Nanobody designs against a Microbacterium antibiotic biosynthesis monooxygenase

Target, antibiotic biosynthesis monooxygenase from Microbacterium: MSELTGVGRFTFKDGQVEEFKRLSERCMQIVREQDTGTLQYDIFVSDDQSEAVVIERYRDSKAHTEHLEHIGPDLLNAVIATTATVEGWTLGNPTEEVRQKLADTEVRLLPTFLSLNGDA

Starting nanobody, numbered sequentially along the chain: QVQLQESGGGLVQAGGSLRLSCAASRSLDREFLVNWYRQPPGMQRELVATILGNDRTEYADSVKGRFTISRDRARNTVYLQMNSLKPEDTGVYYCNAIKVGDSPWAIRRYWGQGTQVTVSS

In silico complex, binder last:
Amino acid sequence: MSELTGVGRFTFKDGQVEEFKRLSERCMQIVREQDTGTLQYDIFVSDDQSEAVVIERYRDSKAHTEHLEHIGPDLLNAVIATTATVEGWTLGNPTEEVRQKLADTEVRLLPTFLSLNGDA
Amino acid sequence: QVQLQESGGGLVQAGGSLRLSCAASRSLDREFLVNWYRQPPGMQRELVATILGNDRTEYADSVKGRFTISRDRARNTVYLQMNSLKPEDTGVYYCNAIKVGDSPWAIRRYWGQGTQVTVSS
Repeated sequence: MSELTGVGRFTFKDGQVEEFKRLSERCMQIVREQDTGTLQYDIFVSDDQSEAVVIERYRDSKAHTEHLEHIGPDLLNAVIATTATVEGWTLGNPTEEVRQKLADTEVRLLPTFLSLNGDA
Repeated sequence: QVQLQESGGGLVQAGGSLRLSCAASRSLDREFLVNWYRQPPGMQRELVATILGNDRTEYADSVKGRFTISRDRARNTVYLQMNSLKPEDTGVYYCNAIKVGDSPWAIRRYWGQGTQVTVSS
């Protein structure tokens, strides 16, 4: 089983950072209540609130997919609607199914080169 | 792949109305949000209106009460109804669709070619 890490960097439309934060609290509640394979879900906001970084780590590709099913498209839509720019990375070795879903997106997939936790 | 084609632009006198259309080459389901942007002459592109996958709408302050964004799912088309037009509404209007992927940061953006709107005084 290969862990997956997602990293997102966001900037915001004018006046939208508080809505981003509110929606992020909803996402966190869903993770706490419904996800079973999410190992890390951290949201960081710069001091001037001009940007945020989200780090998400999943036990495997199945856990990643289940998280997205729990969040759903409406909440994802709402989050993206607050942003001016989005940069994204998926780090690790997803299954072919997940790889295909990411292929048409702007996300960058970087496979594992070295990991402190050793072989998966 | 999604292709977007804007239409409905033109020359109109101040106080008039236009309806812009953004026709998509495929269904824009709940994974898609759609924006209208405009680029005034000599200025940067600015957001005008957004319709979310669940049909919630948002507007720039400068157009609230005058513009309405809507969606016809059967025709794969998003509209921008522009009423009480002013010369400052002049610009190239662009349709932009964003597919939210399998995460908030896994998105894909599609742009139309733009349609010219000119509002004369």

All structures and binding outcomes described here are computed predictions, and none comes from an experiment.

Design 1. Arg109Tyr, in the binder's CDR3, weakens predicted binding. Arg109 lies against Glu106 in a target loop and forms a salt bridge with it. Tyrosine keeps the packing but has no charge to offer, and the binder's Trp105 also loses contact with target Phe10. The likely cost is that a carboxylate gives up a polar partner and receives only packing in return. The starting sequence remains the best design so far.

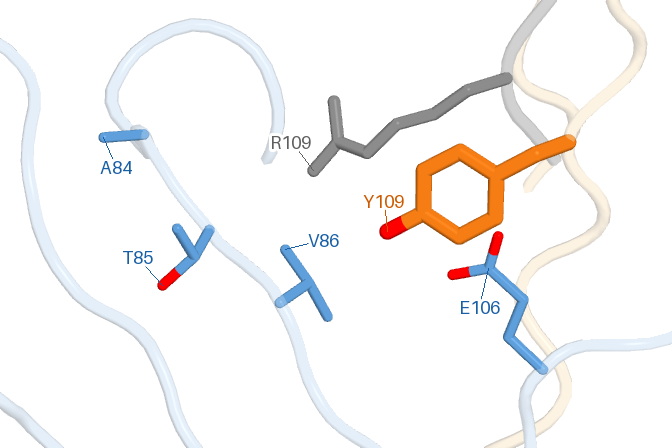
Arg109Tyr beside target Val86 and Glu106, with the old side chain in gray, the new one in orange and target residues in blue. Throughout, dashed lines are the polar contacts of just the one model drawn; some don't hold up in repeat predictions, and the text doesn't count them.

Design 2. With Leu52Tyr in CDR2, the modelled interface deteriorates sharply. Leu52 only grazes Asn77, Ala78 and Ala81 on a target helix. The tyrosine variant cannot be placed on the target with confidence, so there are no new contacts to interpret. A long, rigid ring may simply not fit this close to the helix. Leucine stays.

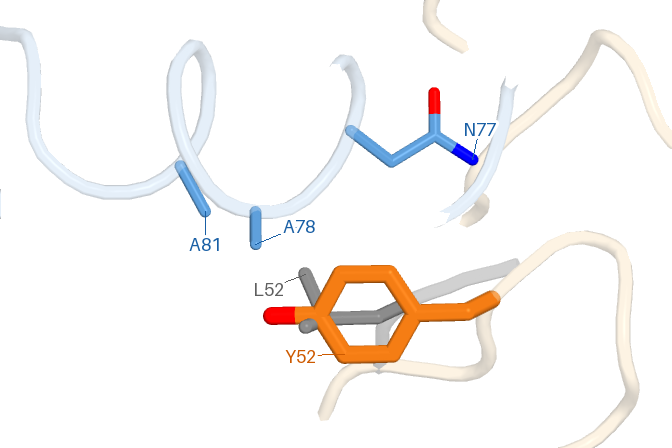
Leu52Tyr with target Asn77, Ala78 and Ala81.

Design 3. Glu31Trp in CDR1 gives stronger predicted binding. The glutamate merely brushes target Pro73 and Asn77, whereas tryptophan spreads over Leu68, Gly72, Pro73 and Leu76, a largely nonpolar patch that plausibly suits an indole ring. The binder's Pro104 also settles against Leu4, Gly6 and Tyr58 on the target's strands. In exchange, binder Gly53 loses its backbone hydrogen bond to Asn77, and Ile98 and Ile107 come away from target Ile80. This becomes the best design so far.

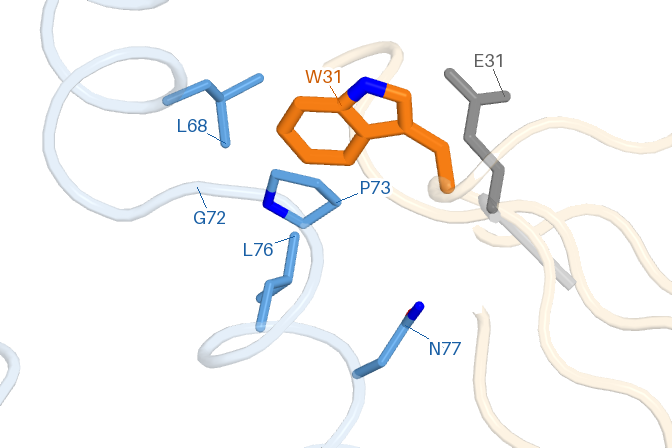
Glu31Trp with target Leu68, Gly72, Pro73, Leu76 and Asn77.

Design 4. After Ser103Gly in CDR3, the modelled interface improves. Serine makes only glancing contact with target Leu4, His64, Thr90, Val98 and Leu102, and glycine just skims His64 and Leu102. The gains appear further along the loop, where binder Trp105 now packs against target Val79 and binder Ile107 against Glu106. Glycine allows backbone angles that other residues resist, which may help its neighbors seat themselves. Gly103 is carried forward with Trp31.

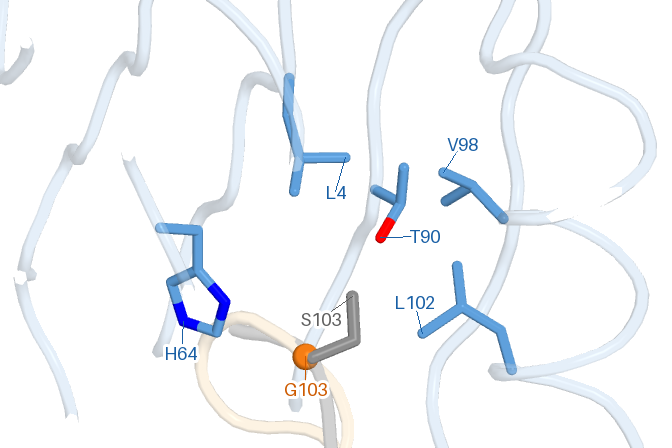
Ser103Gly among target Leu4, His64, Thr90, Val98 and Leu102.

Design 5. Predicted binding is weaker with Leu52Ile. Isoleucine packs against target Asn77, where leucine only lightly touches Asn77, Ala78 and Ala81, so the contacts do not explain the decline. Taken with the tyrosine result, it suggests that the position is sensitive to shape, including a branch moved closer to the backbone. The edit is dropped.

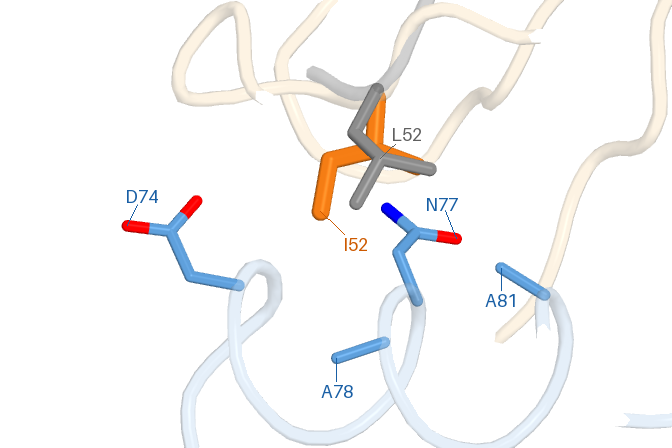
Leu52Ile with target Asp74, Asn77, Ala78 and Ala81.

Design 6. Phe32Asn + Gly53Tyr + Glu58Ala, the first in CDR1 and the others in CDR2, make predicted binding much weaker. Asn32 grazes target Asn77 just as the phenylalanine does. Gly53 lies at the edge of Asn77, and Glu58 at the edge of Lys13 and Ala81, but neither replacement holds a stable contact with the target. Elsewhere, binder Arg30 loses its salt bridge to Asp74, Trp105 leaves Leu76, and Ile107 leaves target Glu106. These losses suggest a disturbance of the loops that cannot be assigned to any one edit. None is kept.

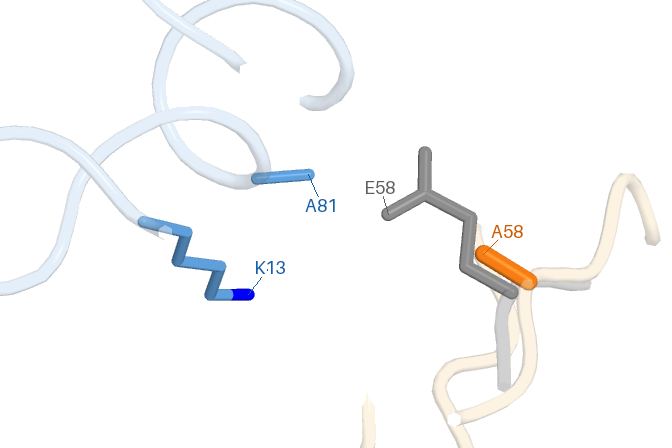
Glu58Ala with target Lys13 and Ala81.

Design 7. Trp31Glu, which restores the original residue with Gly103 now present, leaves predicted binding about the same. The packing on target Leu68, Gly72, Pro73 and Leu76 gives way to light contact with Pro73 and Asn77. Binder Pro104 gives up Leu4 and Gly6 and picks up Leu68, and Trp105 loses Leu76. Meanwhile, Gly53 regains its hydrogen bond to Asn77 and Ile98 returns to Ile80. The two arrangements seem to balance, so the advantage of tryptophan apparently depends on the rest of the binder. The best design so far retains Trp31.

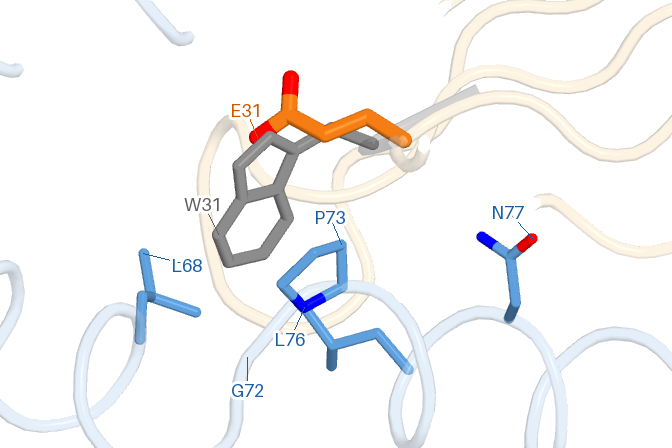
Trp31Glu with target Leu68, Gly72, Pro73, Leu76 and Asn77.

Design 8. Arg30Ser in CDR1 makes little difference to the modelled interface. Serine gives up the salt bridge to target Asp74 but preserves both the packing on Pro73 and the backbone hydrogen bond to Asn77. The ion pair therefore seems dispensable, perhaps because water competes for both charges. With no gain from the edit, Arg30 stays.

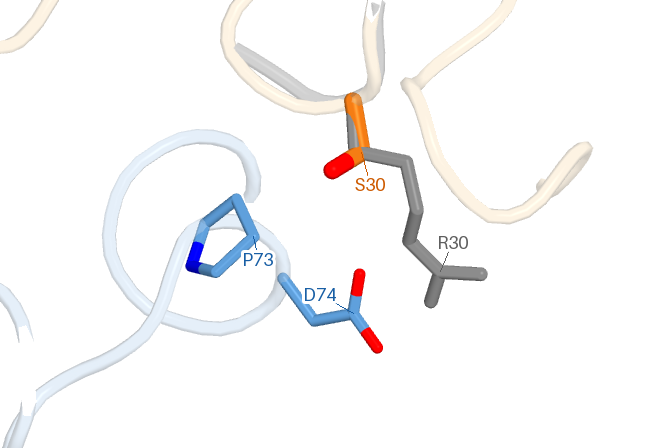
Arg30Ser beside target Pro73 and Asp74.

Design 9. The modelled interface improves with Val100Phe + Arg108Lys + Arg109Asn, all in CDR3. Valine packs only on target Leu76, while the larger phenylalanine covers Leu76, Asn77 and Ile80 along the helix. Lys108 keeps the arginine's packing on Thr105 but not its hydrogen bonds to the backbone of target Lys101 and Ala103. Asn109 trades the salt bridge to Glu106 for hydrogen bonding to that residue, including through the backbone, so the glutamate still has a polar partner.

Elsewhere in this design, binder Phe32 gains a backbone hydrogen bond to Asn77, and Leu52 closes onto Ala78 and Ala81. Trp31 lets go of Gly72 and Leu76, and Trp105 of Val54. Fuller coverage of the helix is a plausible reason for the gain, but no edit is tested alone. All three enter the best design so far.

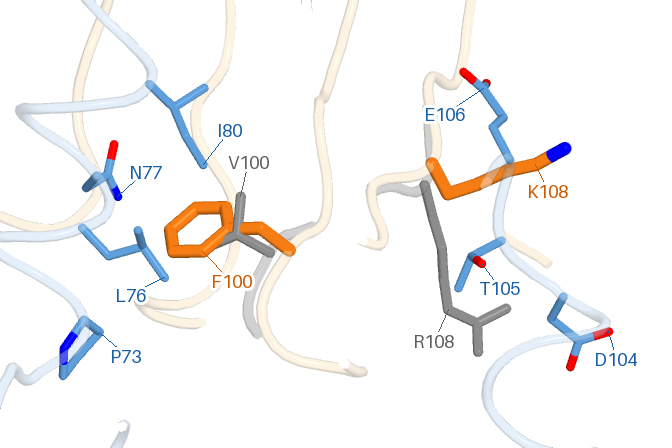
Val100Phe and Arg108Lys with target Leu76, Asn77, Ile80, Asp104, Thr105 and Glu106.

Design 10. Asp102Ile + Gly103Ser + Trp105Ser, in CDR3, weaken predicted binding. Ile102 adds target Lys101 to the aspartate's contact with Thr105, and Ser103, like glycine, makes only slight contacts. Trp105 packs against target Gly8, Phe10, Glu56 and Leu76 and donates a hydrogen bond to Glu56. Serine keeps a hydrogen bond to Glu56 and adds one to the Gly8 backbone, but supplies none of that packing. Binder Trp31 gains Gly72 and Pro104 gains Glu56. Losing the large ring is a likely cost, although the design also undoes the favorable glycine, and the effects cannot be separated. The edits are discarded.

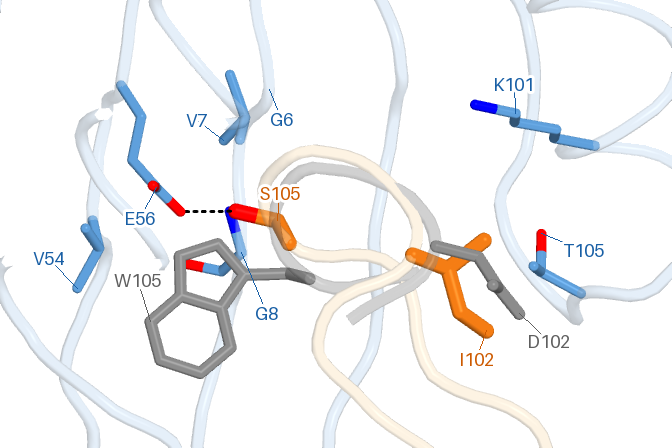
Trp105Ser and Asp102Ile with target Gly8, Val54, Glu56, Lys101 and Thr105.

Design 11. Predicted binding is essentially unchanged by Pro104Ala in CDR3. Proline packs against target Leu4, Gly6, Tyr58 and His64. Alanine loses this packing and forms a backbone hydrogen bond to His64. Binder Trp31 exchanges Leu68 for Gly72, and Phe100 reaches Pro73. The new contacts may offset the lost ones, which suggests that another small residue can serve here. Proline is retained.

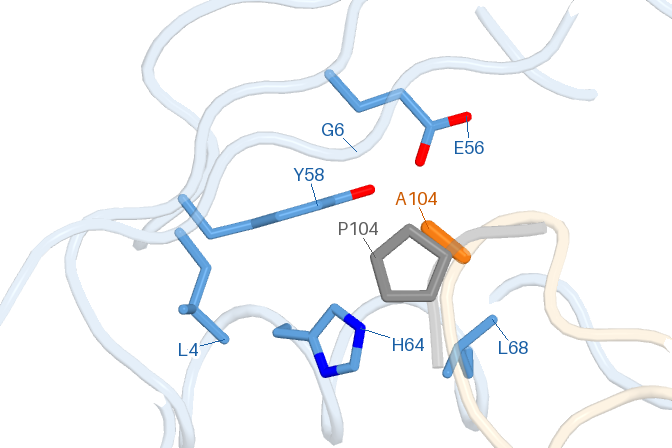
Pro104Ala with target Leu4, Gly6, Tyr58 and His64.

Design 12. With Gly101Phe + Asp102Phe + Lys108Gln in CDR3, the modelled interface deteriorates greatly. Gly101 only brushes target Leu68, whereas Phe101 packs on Lys101 and Thr105 of the target. Phe102 lies against His64 instead of Thr105, and Gln108 adds Asp104 to the lysine's contact with Thr105. Binder Trp31 gains Gly72 and Leu76, but Phe32 loses its hydrogen bond to Asn77, Leu52 leaves Ala78, and the framework residue Leu47 leaves Lys13. The switched partners suggest that the adjacent rings reshape the loop, though the edits are not separated here. None is carried forward.

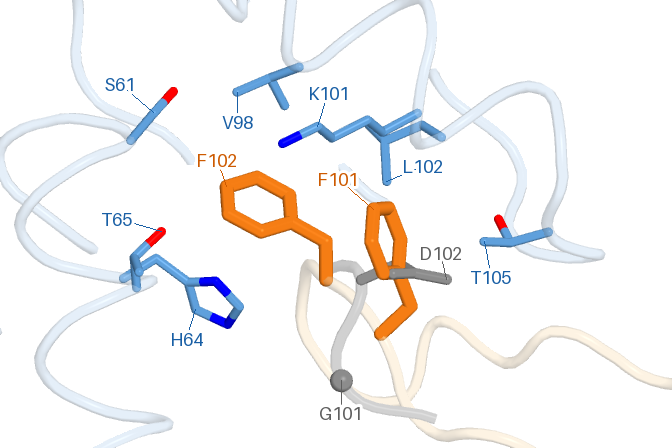
Asp102Phe and Gly101Phe with target His64, Lys101, Leu102 and Thr105.

Design 13. Pro104Tyr leads to weaker predicted binding. Tyrosine gives up the proline's packing on target Leu4, Gly6 and Tyr58, and is left just touching His64. Binder Trp31 gains Gly72 and Trp105 gains Val54, evidently without making up the difference. Since alanine is tolerated, the ring is probably too large for the space that proline occupies. Pro104 stays.

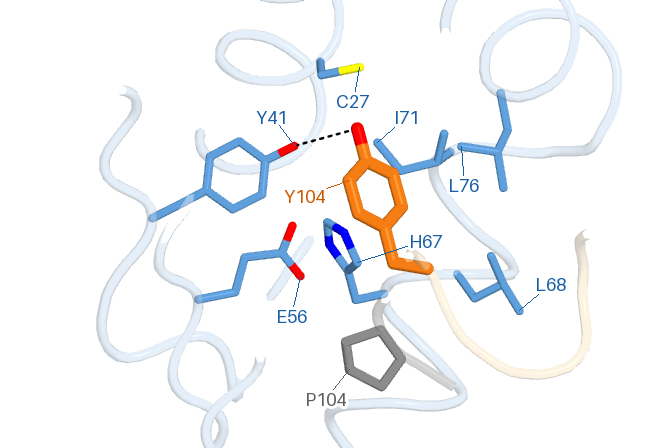
Pro104Tyr with target Tyr41, Glu56, His67, Leu68, Ile71 and Leu76.

Design 14. The modelled interface deteriorates with Lys108Thr. The lysine's packing on target Thr105 is replaced by a hydrogen bond to the backbone of Asp104, and binder Asn109 gains packing on Glu106. Threonine is shorter and neutral, so it may lack the reach for Thr105 or the positive charge that would suit the acidic Asp104 and Glu106 on either side. Lysine is kept.

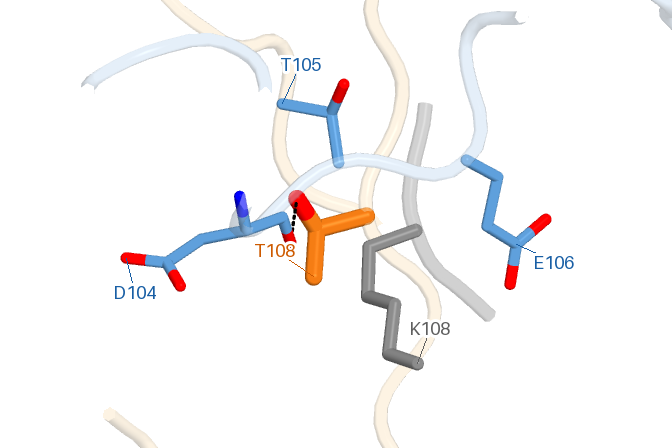
Lys108Thr beside target Asp104, Thr105 and Glu106.

Design 15. Asp102Gln leaves the modelled interface about as good as before. Both side chains pack against target Thr105, and no other contact changes. The negative charge does not appear to matter here, and a somewhat longer polar residue fits. The best design so far keeps Asp102.

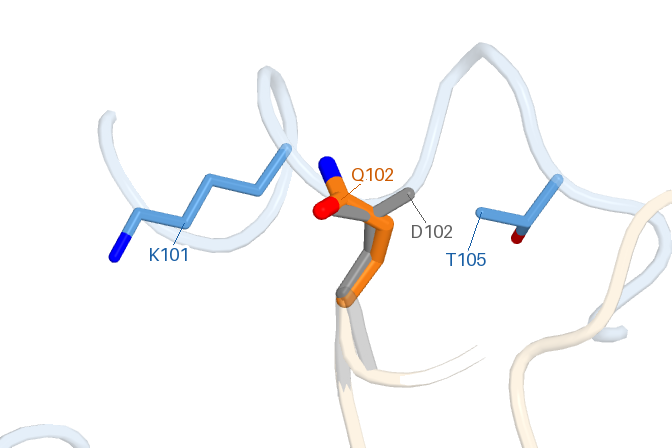
Asp102Gln with target Lys101 and Thr105.

Design 16. Predicted binding weakens with Lys108Gln alone. Glutamine only skims target Asp104 and Thr105, where lysine packs against Thr105. Binder Trp31 gains Gly72 and Leu76, and Asn109 packs on Glu106, but Phe32 and Phe100 lose their contacts with Asn77 and Leu52 leaves Ala78. Both neutral replacements at 108 thus fare worse, consistent with a preference for a long, positive side chain, although the lysine forms no salt bridge. This edit may also account for part of the decline in design 12. It is not adopted.

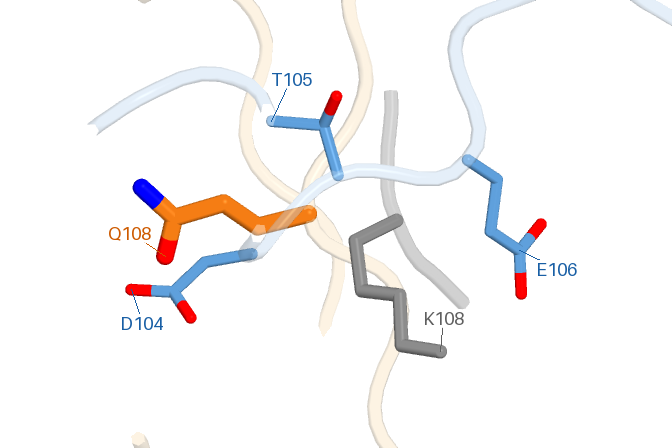
Lys108Gln beside target Asp104, Thr105 and Glu106.

The best design overall is design 9, which carries Glu31Trp + Val100Phe + Ser103Gly + Arg108Lys + Arg109Asn. Its predicted binding is much stronger than that of the starting nanobody, and its interface is modelled with confidence.

Final sequence: QVQLQESGGGLVQAGGSLRLSCAASRSLDRWFLVNWYRQPPGMQRELVATILGNDRTEYADSVKGRFTISRDRARNTVYLQMNSLKPEDTGVYYCNAIKFGDGPWAIKNYWGQGTQVTVSS

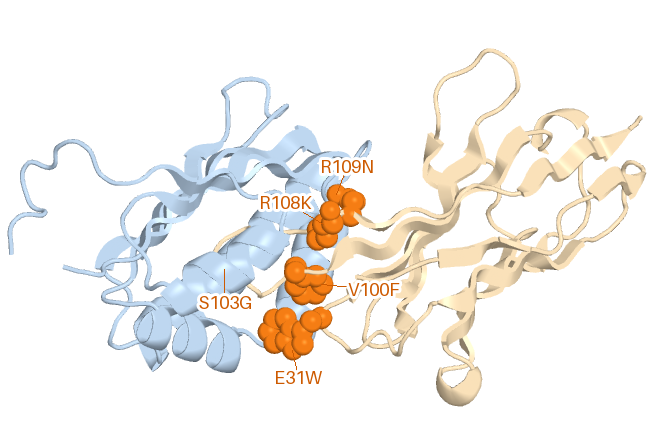
The final complex, with the target in pale blue, the binder in pale orange and the side chains that differ from the start as orange spheres.

Against this target, the predictions favor a CDR3 that reaches the strands with compact residues followed by a large aromatic. That means glycine at binder position 103, proline or alanine at 104, and tryptophan at 105, packing on target Gly8, Phe10 and Leu76 and hydrogen bonding to Glu56. The next stretch follows the target loop from Thr105 to Val107. Binder Ala106 packs against it, and Ile107 makes a backbone hydrogen bond with Glu106 while resting on Val86. Position 108 favors a long, positive residue, and 109 appears to need a polar contact with Glu106, which asparagine supplies without a charge.

On the helix from Pro73 to Ala81, the favored design places nonpolar side chains around target Asn77, which also makes hydrogen bonds with the CDR1 backbone. Binder Leu52 covers Ala78 and Ala81, Leu33 and Phe100 cover Ile80, and Trp31 lies on Pro73 and nearby Leu68. The benefit of Trp31 depends on context, and that of Phe100 is seen only alongside other edits. The charges at binder positions 30 and 102 appear optional.

The predictions disfavor tyrosine or isoleucine at 52, tyrosine at 104 or 109, and threonine or glutamine at 108. On the less certain evidence of combined edits, they also argue against shrinking Trp105, replacing Gly53 with a bulky ring, or placing phenylalanines side by side at 101 and 102.